Client: My binder covers a stretch of strands and loops on the copper chaperone PCu(A)C from Rhodobacterales, a surface mixing hydrophobic and acidic side chains.

The target is: MMRFTRHVLVMGLIGSTVATLPAHADGVEQSLEGLYGIYISKLCVTSGLQDGDAEIEMVFENTSAEMVFLDGVASDVSSGGELYFKDLVGSTIAQNGFGIDEGEILDVSSSHIGARLTDLKQDLSPGDHPTVFLNFRHGTLEVSAHVLPRGQC

The starting minibinder is: SERERKQKLYRQYKKFEKQFLAGQISYRQFQKKVAKILDAYIGEVDPNPTDAQLDEYLSQLRAVLLS

Predicted complex (target, then binder):
Amino acid sequence: MMRFTRHVLVMGLIGSTVATLPAHADGVEQSLEGLYGIYISKLCVTSGLQDGDAEIEMVFENTSAEMVFLDGVASDVSSGGELYFKDLVGSTIAQNGFGIDEGEILDVSSSHIGARLTDLKQDLSPGDHPTVFLNFRHGTLEVSAHVLPRGQC
Amino acid sequence: SERERKQKLYRQYKKFEKQFLAGQISYRQFQKKVAKILDAYIGEVDPNPTDAQLDEYLSQLRAVLLS
């Protein structure tokens, strides 16, 4: 019978529970040092057509004690992925990634920065759940994203 | 002249943009530098800005540079 510590108290006081409390329940995989304390509060991919692109909208919280860099994005459903910055004349690939300060909440869907999957290998339709790889400098997070219509993320 | 002030503002902005794109500063650090040069230009920046305010200040500086 699977029970949490409080369930073990059915007749008495708590048995020992090895809780991995340093990891947040909705956070990233803790096995990669430098990635613990990075939490994703929003992750979705806009719908898109094969050979086109799909925007990724995501929000990170860095609760660690150090600056962390997001270096890139990728997926099995695309040939590439880009982080980009909207400059004065257009957009520029952010080849050195986005640094996220300790205690920062970074929204990668703001007016000035973004992320996208490029050269889709297949159509992405609302309701699809592609795997997205978030390539941090110290490790990669594999996450399932929801595809939503443009403007619904 | 106003043209000369905007040219100086543009050079300052590009300096920090370059640091950000080179991975030398975080996005928040870049936005804070932008807020400081915007404040020197228009004097309307909150001393303890939220992340949403920092994003708006970047938009305002870009609008000045593009005007």

Consultant: All structures here are computed, and every verdict on binding comes from a prediction about the interface, not a measurement. Each design is compared with the best so far, the reference. The target residues we discuss run from Met67 upward; lower numbers belong to the three-helix binder.

Client: What do E17K and D55E do?

Consultant: Predicted affinity is higher, and this becomes the reference. On helix 1, Lys17 keeps glutamate's contact with target Phe85 and adds a salt bridge to Asp87. On helix 3, Glu55 hydrogen-bonds to His112, as Asp55 does through its backbone. Either swap could be responsible.

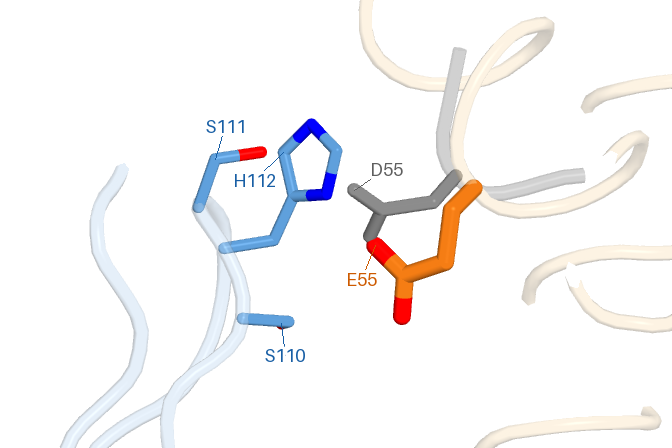
D55E beside target Ser110, Ser111 and His112, with the old side chain gray, the new orange and the target's residues blue. Each close-up shows one of several predicted models, with close polar atoms joined by dashes; the text goes by what most predictions agree on, which may be fewer bonds.

Client: And Y10L with L58H?

Consultant: The calculation disfavors them. Tyr10 rests against target Leu88 and Leu58 against His112, but neither replacement holds a lasting contact, so lost packing is the likely cost.

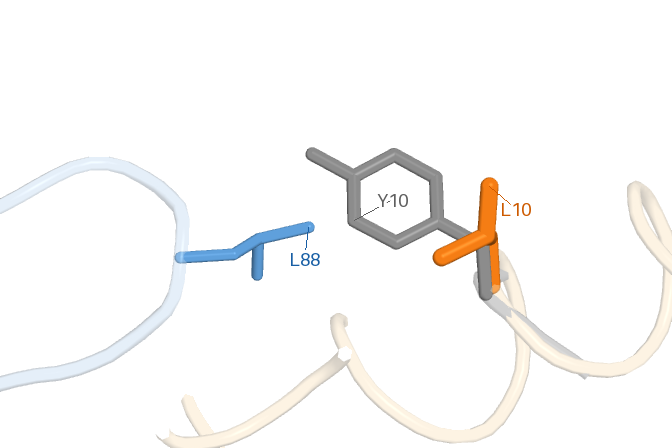
Y10L near target Leu88.

Client: How about E55D and S59T?

Consultant: They are predicted to be tolerated, without gain, so the reference stays. Both positions still hydrogen-bond to target His112, Asp55 through its backbone.

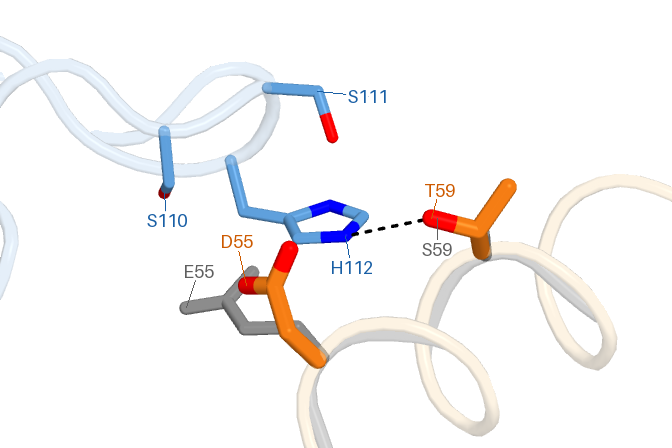
E55D and S59T by target Ser110, Ser111 and His112.

Client: What about G23I with R28K?

Consultant: This design is predicted to bind worse. In the binder's loop, Ile23 gains packing on target Phe69, Asn96 and Gly97. But Lys28, with fewer hydrogen-bond donors, loses arginine's bonds to the backbone of Glu102 and Gly103, and Tyr27 loses its backbone bond to Gly99.

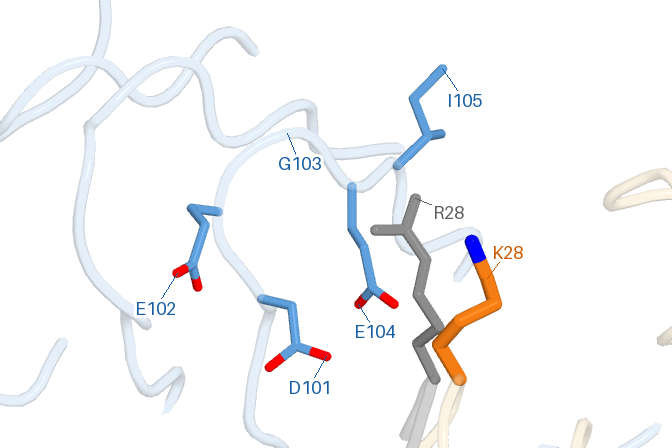
R28K along target Asp101 to Ile105.

Client: L21S and L65I?

Consultant: Predicted affinity is far lower. Ser21 keeps the backbone bond to target Asn96 but gives up leucine's packing against Phe85, Thr92 and Ala94. Ile65 only grazes Leu88, where Leu65 sits snugly. Both swaps reduce nonpolar contact, which probably explains the drop.

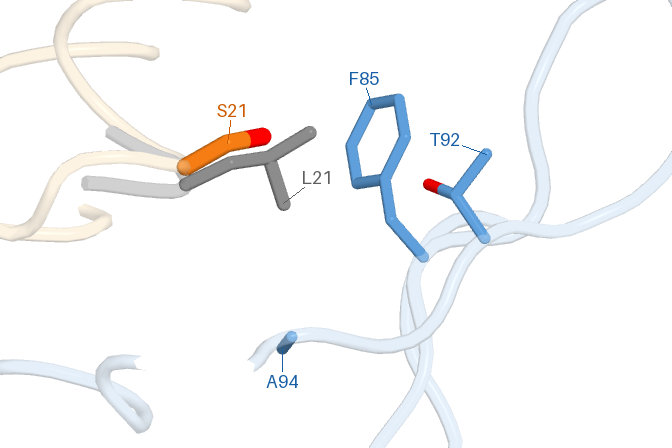
L21S facing target Phe85, Thr92 and Ala94.

Client: Suppose S59T comes with R62Y.

Consultant: That is predicted to be damaging. Tyr62 still meets target Leu88 but lacks arginine's bond to the Asp87 backbone, Thr59 leaves His112, and the binder shifts. Since S59T is tolerated alongside E55D, suspicion falls on the rigid tyrosine ring.

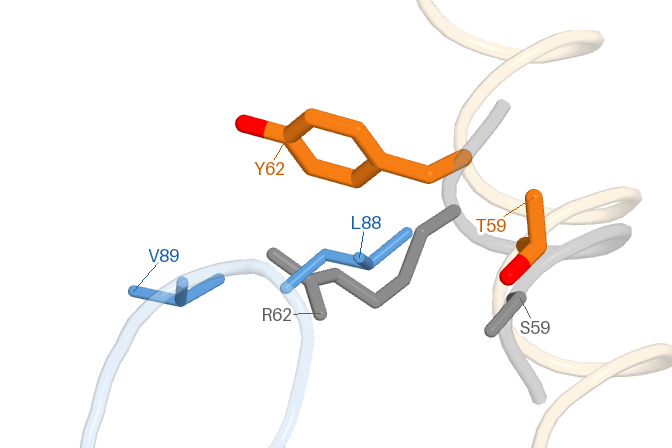
R62Y and S59T near target Leu88 and Val89, with the old binder laid onto the new pose.

Client: What of Q29N with L58H?

Consultant: Predicted affinity is lower. Position 29 only brushes the target either way, while His58 again loses leucine's contact with His112, and Ser59's bond there goes too. The repetition suggests that polar histidine is a poor substitute here.

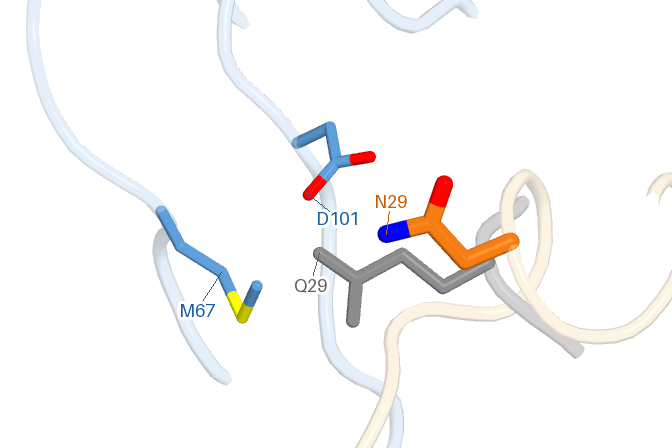
Q29N near target Met67 and Asp101.

Client: And Y27L with D51I?

Consultant: The calculation strongly disfavors this design. In the reference, helix 2's Tyr27 lies against target Leu106 and Ile113 and pairs backbones with Gly99, whereas Asp51 is peripheral. Losing the ring may matter more, but the new binder cannot be placed reliably, so its contacts are unknown.

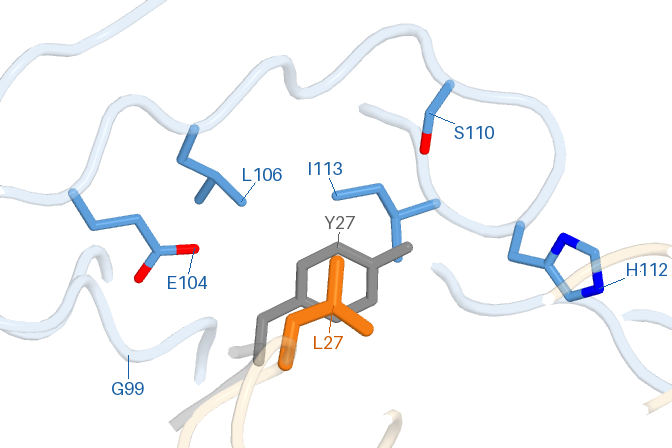
Y27L with target Gly99, Leu106 and Ile113.

Client: How do F20K and Q29I fare?

Consultant: They are predicted to be very damaging. Phe20 nestles against target Phe85 and Phe98; Lys20 instead forms a salt bridge with Glu104, with the binder docked differently. Ile29 loses an already marginal contact. A charge probably suits that aromatic patch badly.

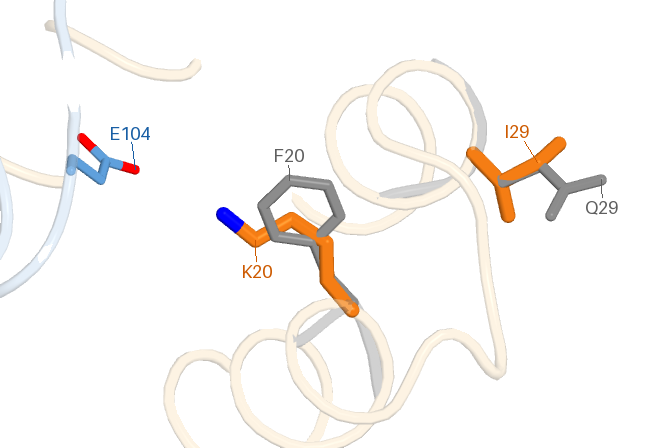
F20K and Q29I with target Glu104, the old binder laid onto the new pose.

Client: K17A with E55D?

Consultant: Predicted affinity is about the same, and the reference stands. Ala17 still touches target Phe85, and Asp55's backbone bonds to His112. The salt bridge to Asp87 is gone, so it appears dispensable.

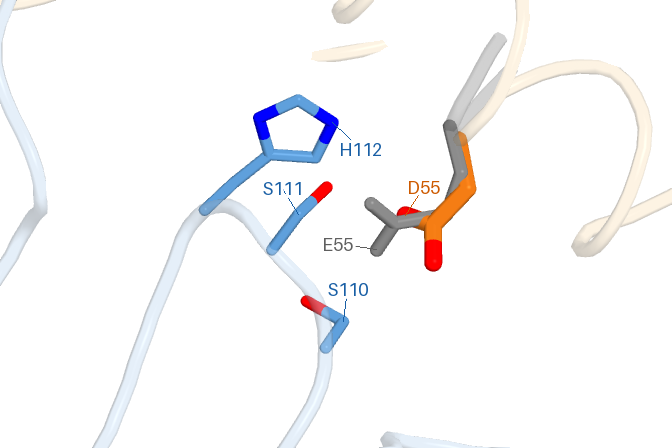
E55D beside target Ser110, Ser111 and His112.

Client: What happens with S26Y and E55S?

Consultant: The pair is disfavored by the calculation. Little Ser26 fits against target Met67 and Gly99 and hydrogen-bonds to Asp101; tyrosine keeps only Met67, perhaps being too bulky for this loop position. Ser55 bonds to His112 through its backbone, like the tolerated aspartate.

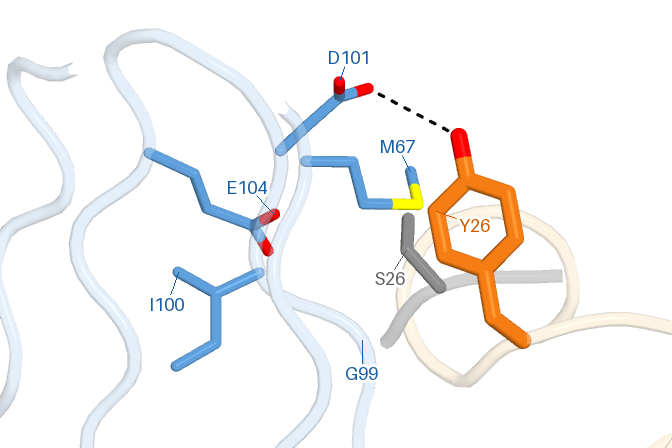
S26Y near target Met67, Gly99 and Asp101.

Client: And L21I with L58F?

Consultant: Binding is predicted to be worse. Ile21 retains target Phe85 and Thr92 but loses Ala94, while Phe58 keeps His112 and adds Phe85. Shape may matter, though these contacts don't clearly explain the decline.

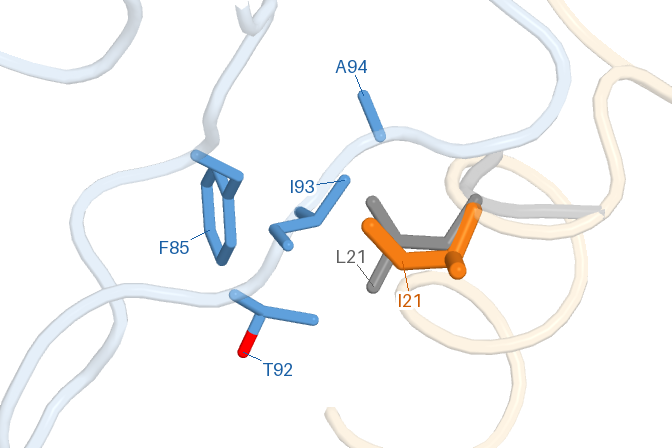
L21I facing target Phe85, Thr92 and Ala94.

Client: What about Y57Q and R62N?

Consultant: These swaps are predicted to be advantageous, and both join the reference. Position 57 has no stable target contact before or after. The shorter Asn62 lies against Asp87 and Leu88, bonding to the backbone of Leu88 where arginine uses that of Asp87. Glu55 also gains contacts with Ser110 and Ser111. A closer fit to these loops is plausible, but neither swap is isolated.

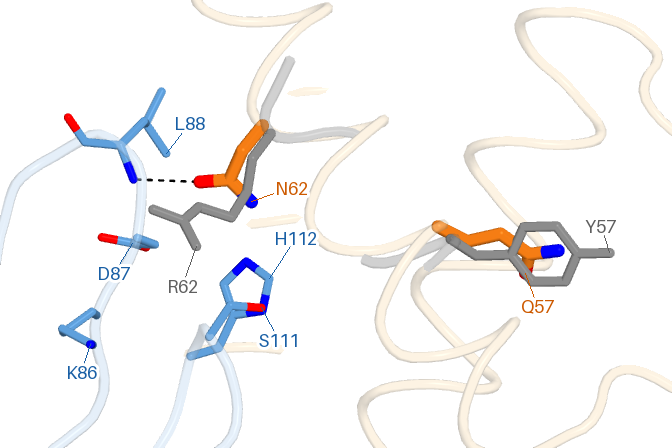
R62N and Y57Q with target Asp87, Leu88, Ser111 and His112.

Client: D51P with L58Y?

Consultant: This design is predicted to bind far worse. Pro51 loses a glancing contact with target Ile105. Tyr58 keeps His112 and adds Phe85 and a bond to the Lys86 backbone, yet Lys17, Arg28 and Glu55 each lose a contact. The larger ring or the stiffer loop may disturb the wider fit.

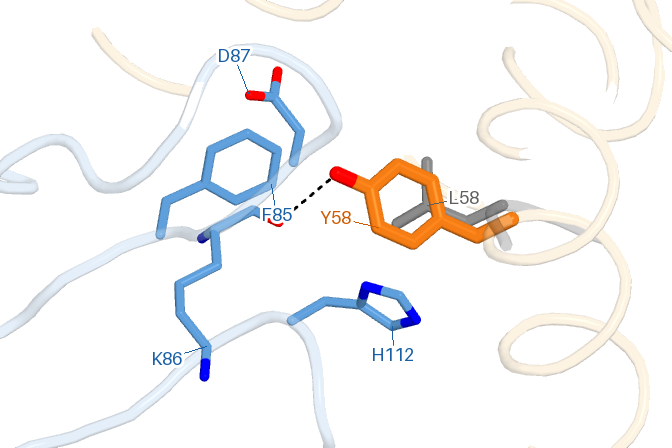
L58Y among target Phe85, Lys86, Asp87 and His112.

Client: How about K17D and A22S?

Consultant: Predicted affinity is much lower. Position 22 skims target Asn96 either way. Asp17 loses lysine's packing on Phe85 and puts a negative charge beside Asp87. Given that alanine is tolerated, repulsion and lost packing are likelier causes than the missing salt bridge.

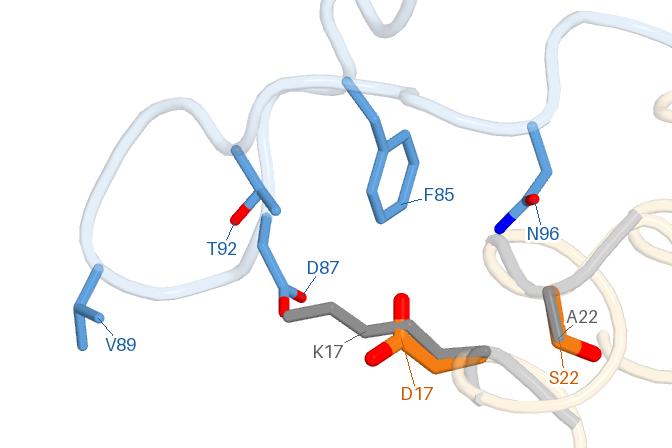
K17D and A22S with target Phe85, Asp87 and Asn96.

Client: And Q29R with E55P?

Consultant: The calculation is indifferent, so the reference is kept. Arg29 replaces glutamine's hydrogen bond to target Asp101 with a salt bridge. Pro55 drops glutamate's bonds to Ser110 and Ser111, holding His112 through its backbone. Both effects may be small, or they may cancel.

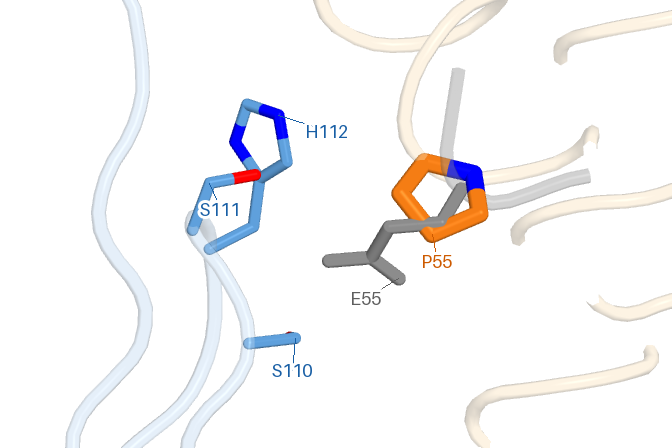
E55P beside target Ser110, Ser111 and His112.

Client: What if E55P comes with Y27E?

Consultant: That is predicted to be severely damaging. Glu27 keeps target Gly99 and Leu106 and bonds to His112, but loses Ile113 and brings its charge near Glu104. Pro55 now hardly reaches the His112 loop. As proline is tolerated alongside Q29R, Y27E is the likelier cause.

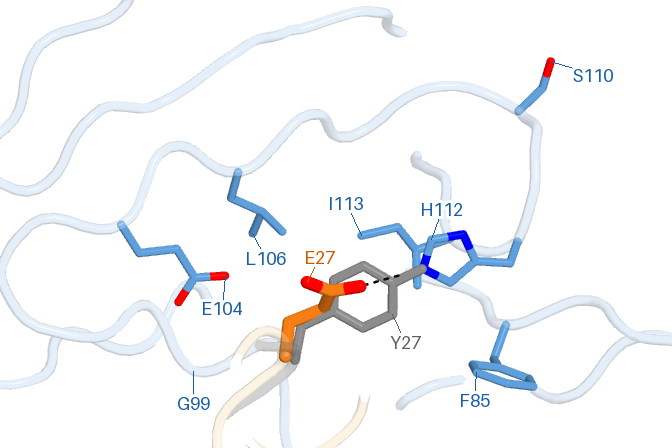
Y27E among target Glu104, Leu106, His112 and Ile113.

Client: And Y27D with E55A?

Consultant: Predicted binding is again far worse. Asp27 likewise loses tyrosine's contact with target Ile113 and sits near Glu104, while Ala55 makes none of glutamate's hydrogen bonds. An acid seems ill suited to a hydrophobic site with an acidic rim.

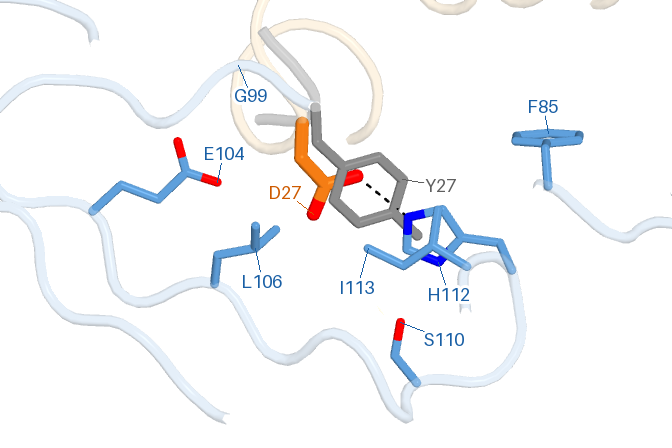
Y27D among target Glu104, Leu106, His112 and Ile113.

Client: Which design comes out best?

Consultant: The one carrying E17K, D55E, Y57Q and R62N, which has a confidently modelled interface and is predicted to bind far better than the start.

Its sequence is: SERERKQKLYRQYKKFKKQFLAGQISYRQFQKKVAKILDAYIGEVDPNPTDAQLEEQLSQLNAVLLS

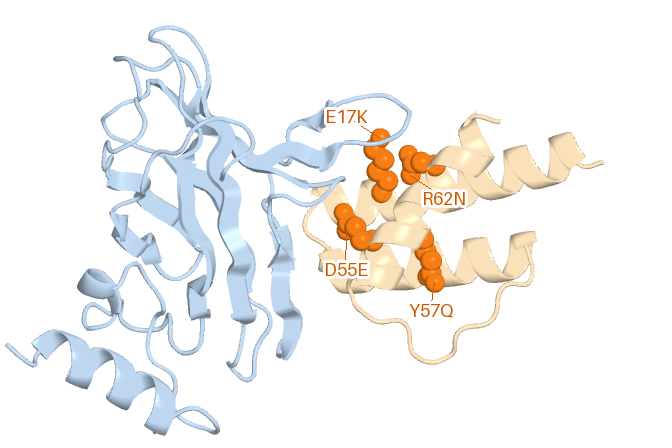
The whole final complex, target pale blue and binder pale orange, with side chains that differ from the start as orange spheres.

Client: So what does this target want?

Consultant: Paired swaps make single-position lessons inferences, but the predictions favor a well-fitted hydrophobic centre: aromatic Phe20 against target Phe85 and Phe98, aromatic Tyr27 against Leu106 and Ile113, and leucines at 21, 58 and 65 against Ala94, His112 and Leu88 respectively.

Around it, they favor hydrogen bonders: small Ser26 at target Asp101, Arg28 by Glu104, and compact Asn62 at the Leu88 backbone. Position 17 accepts lysine or alanine, and 55 accepts glutamate, aspartate or, alongside Arg29, proline. They disfavor acids facing Asp87 or Glu104, lysine in the aromatic patch, and rings at 26, 58 or 62, even where a ring adds contacts.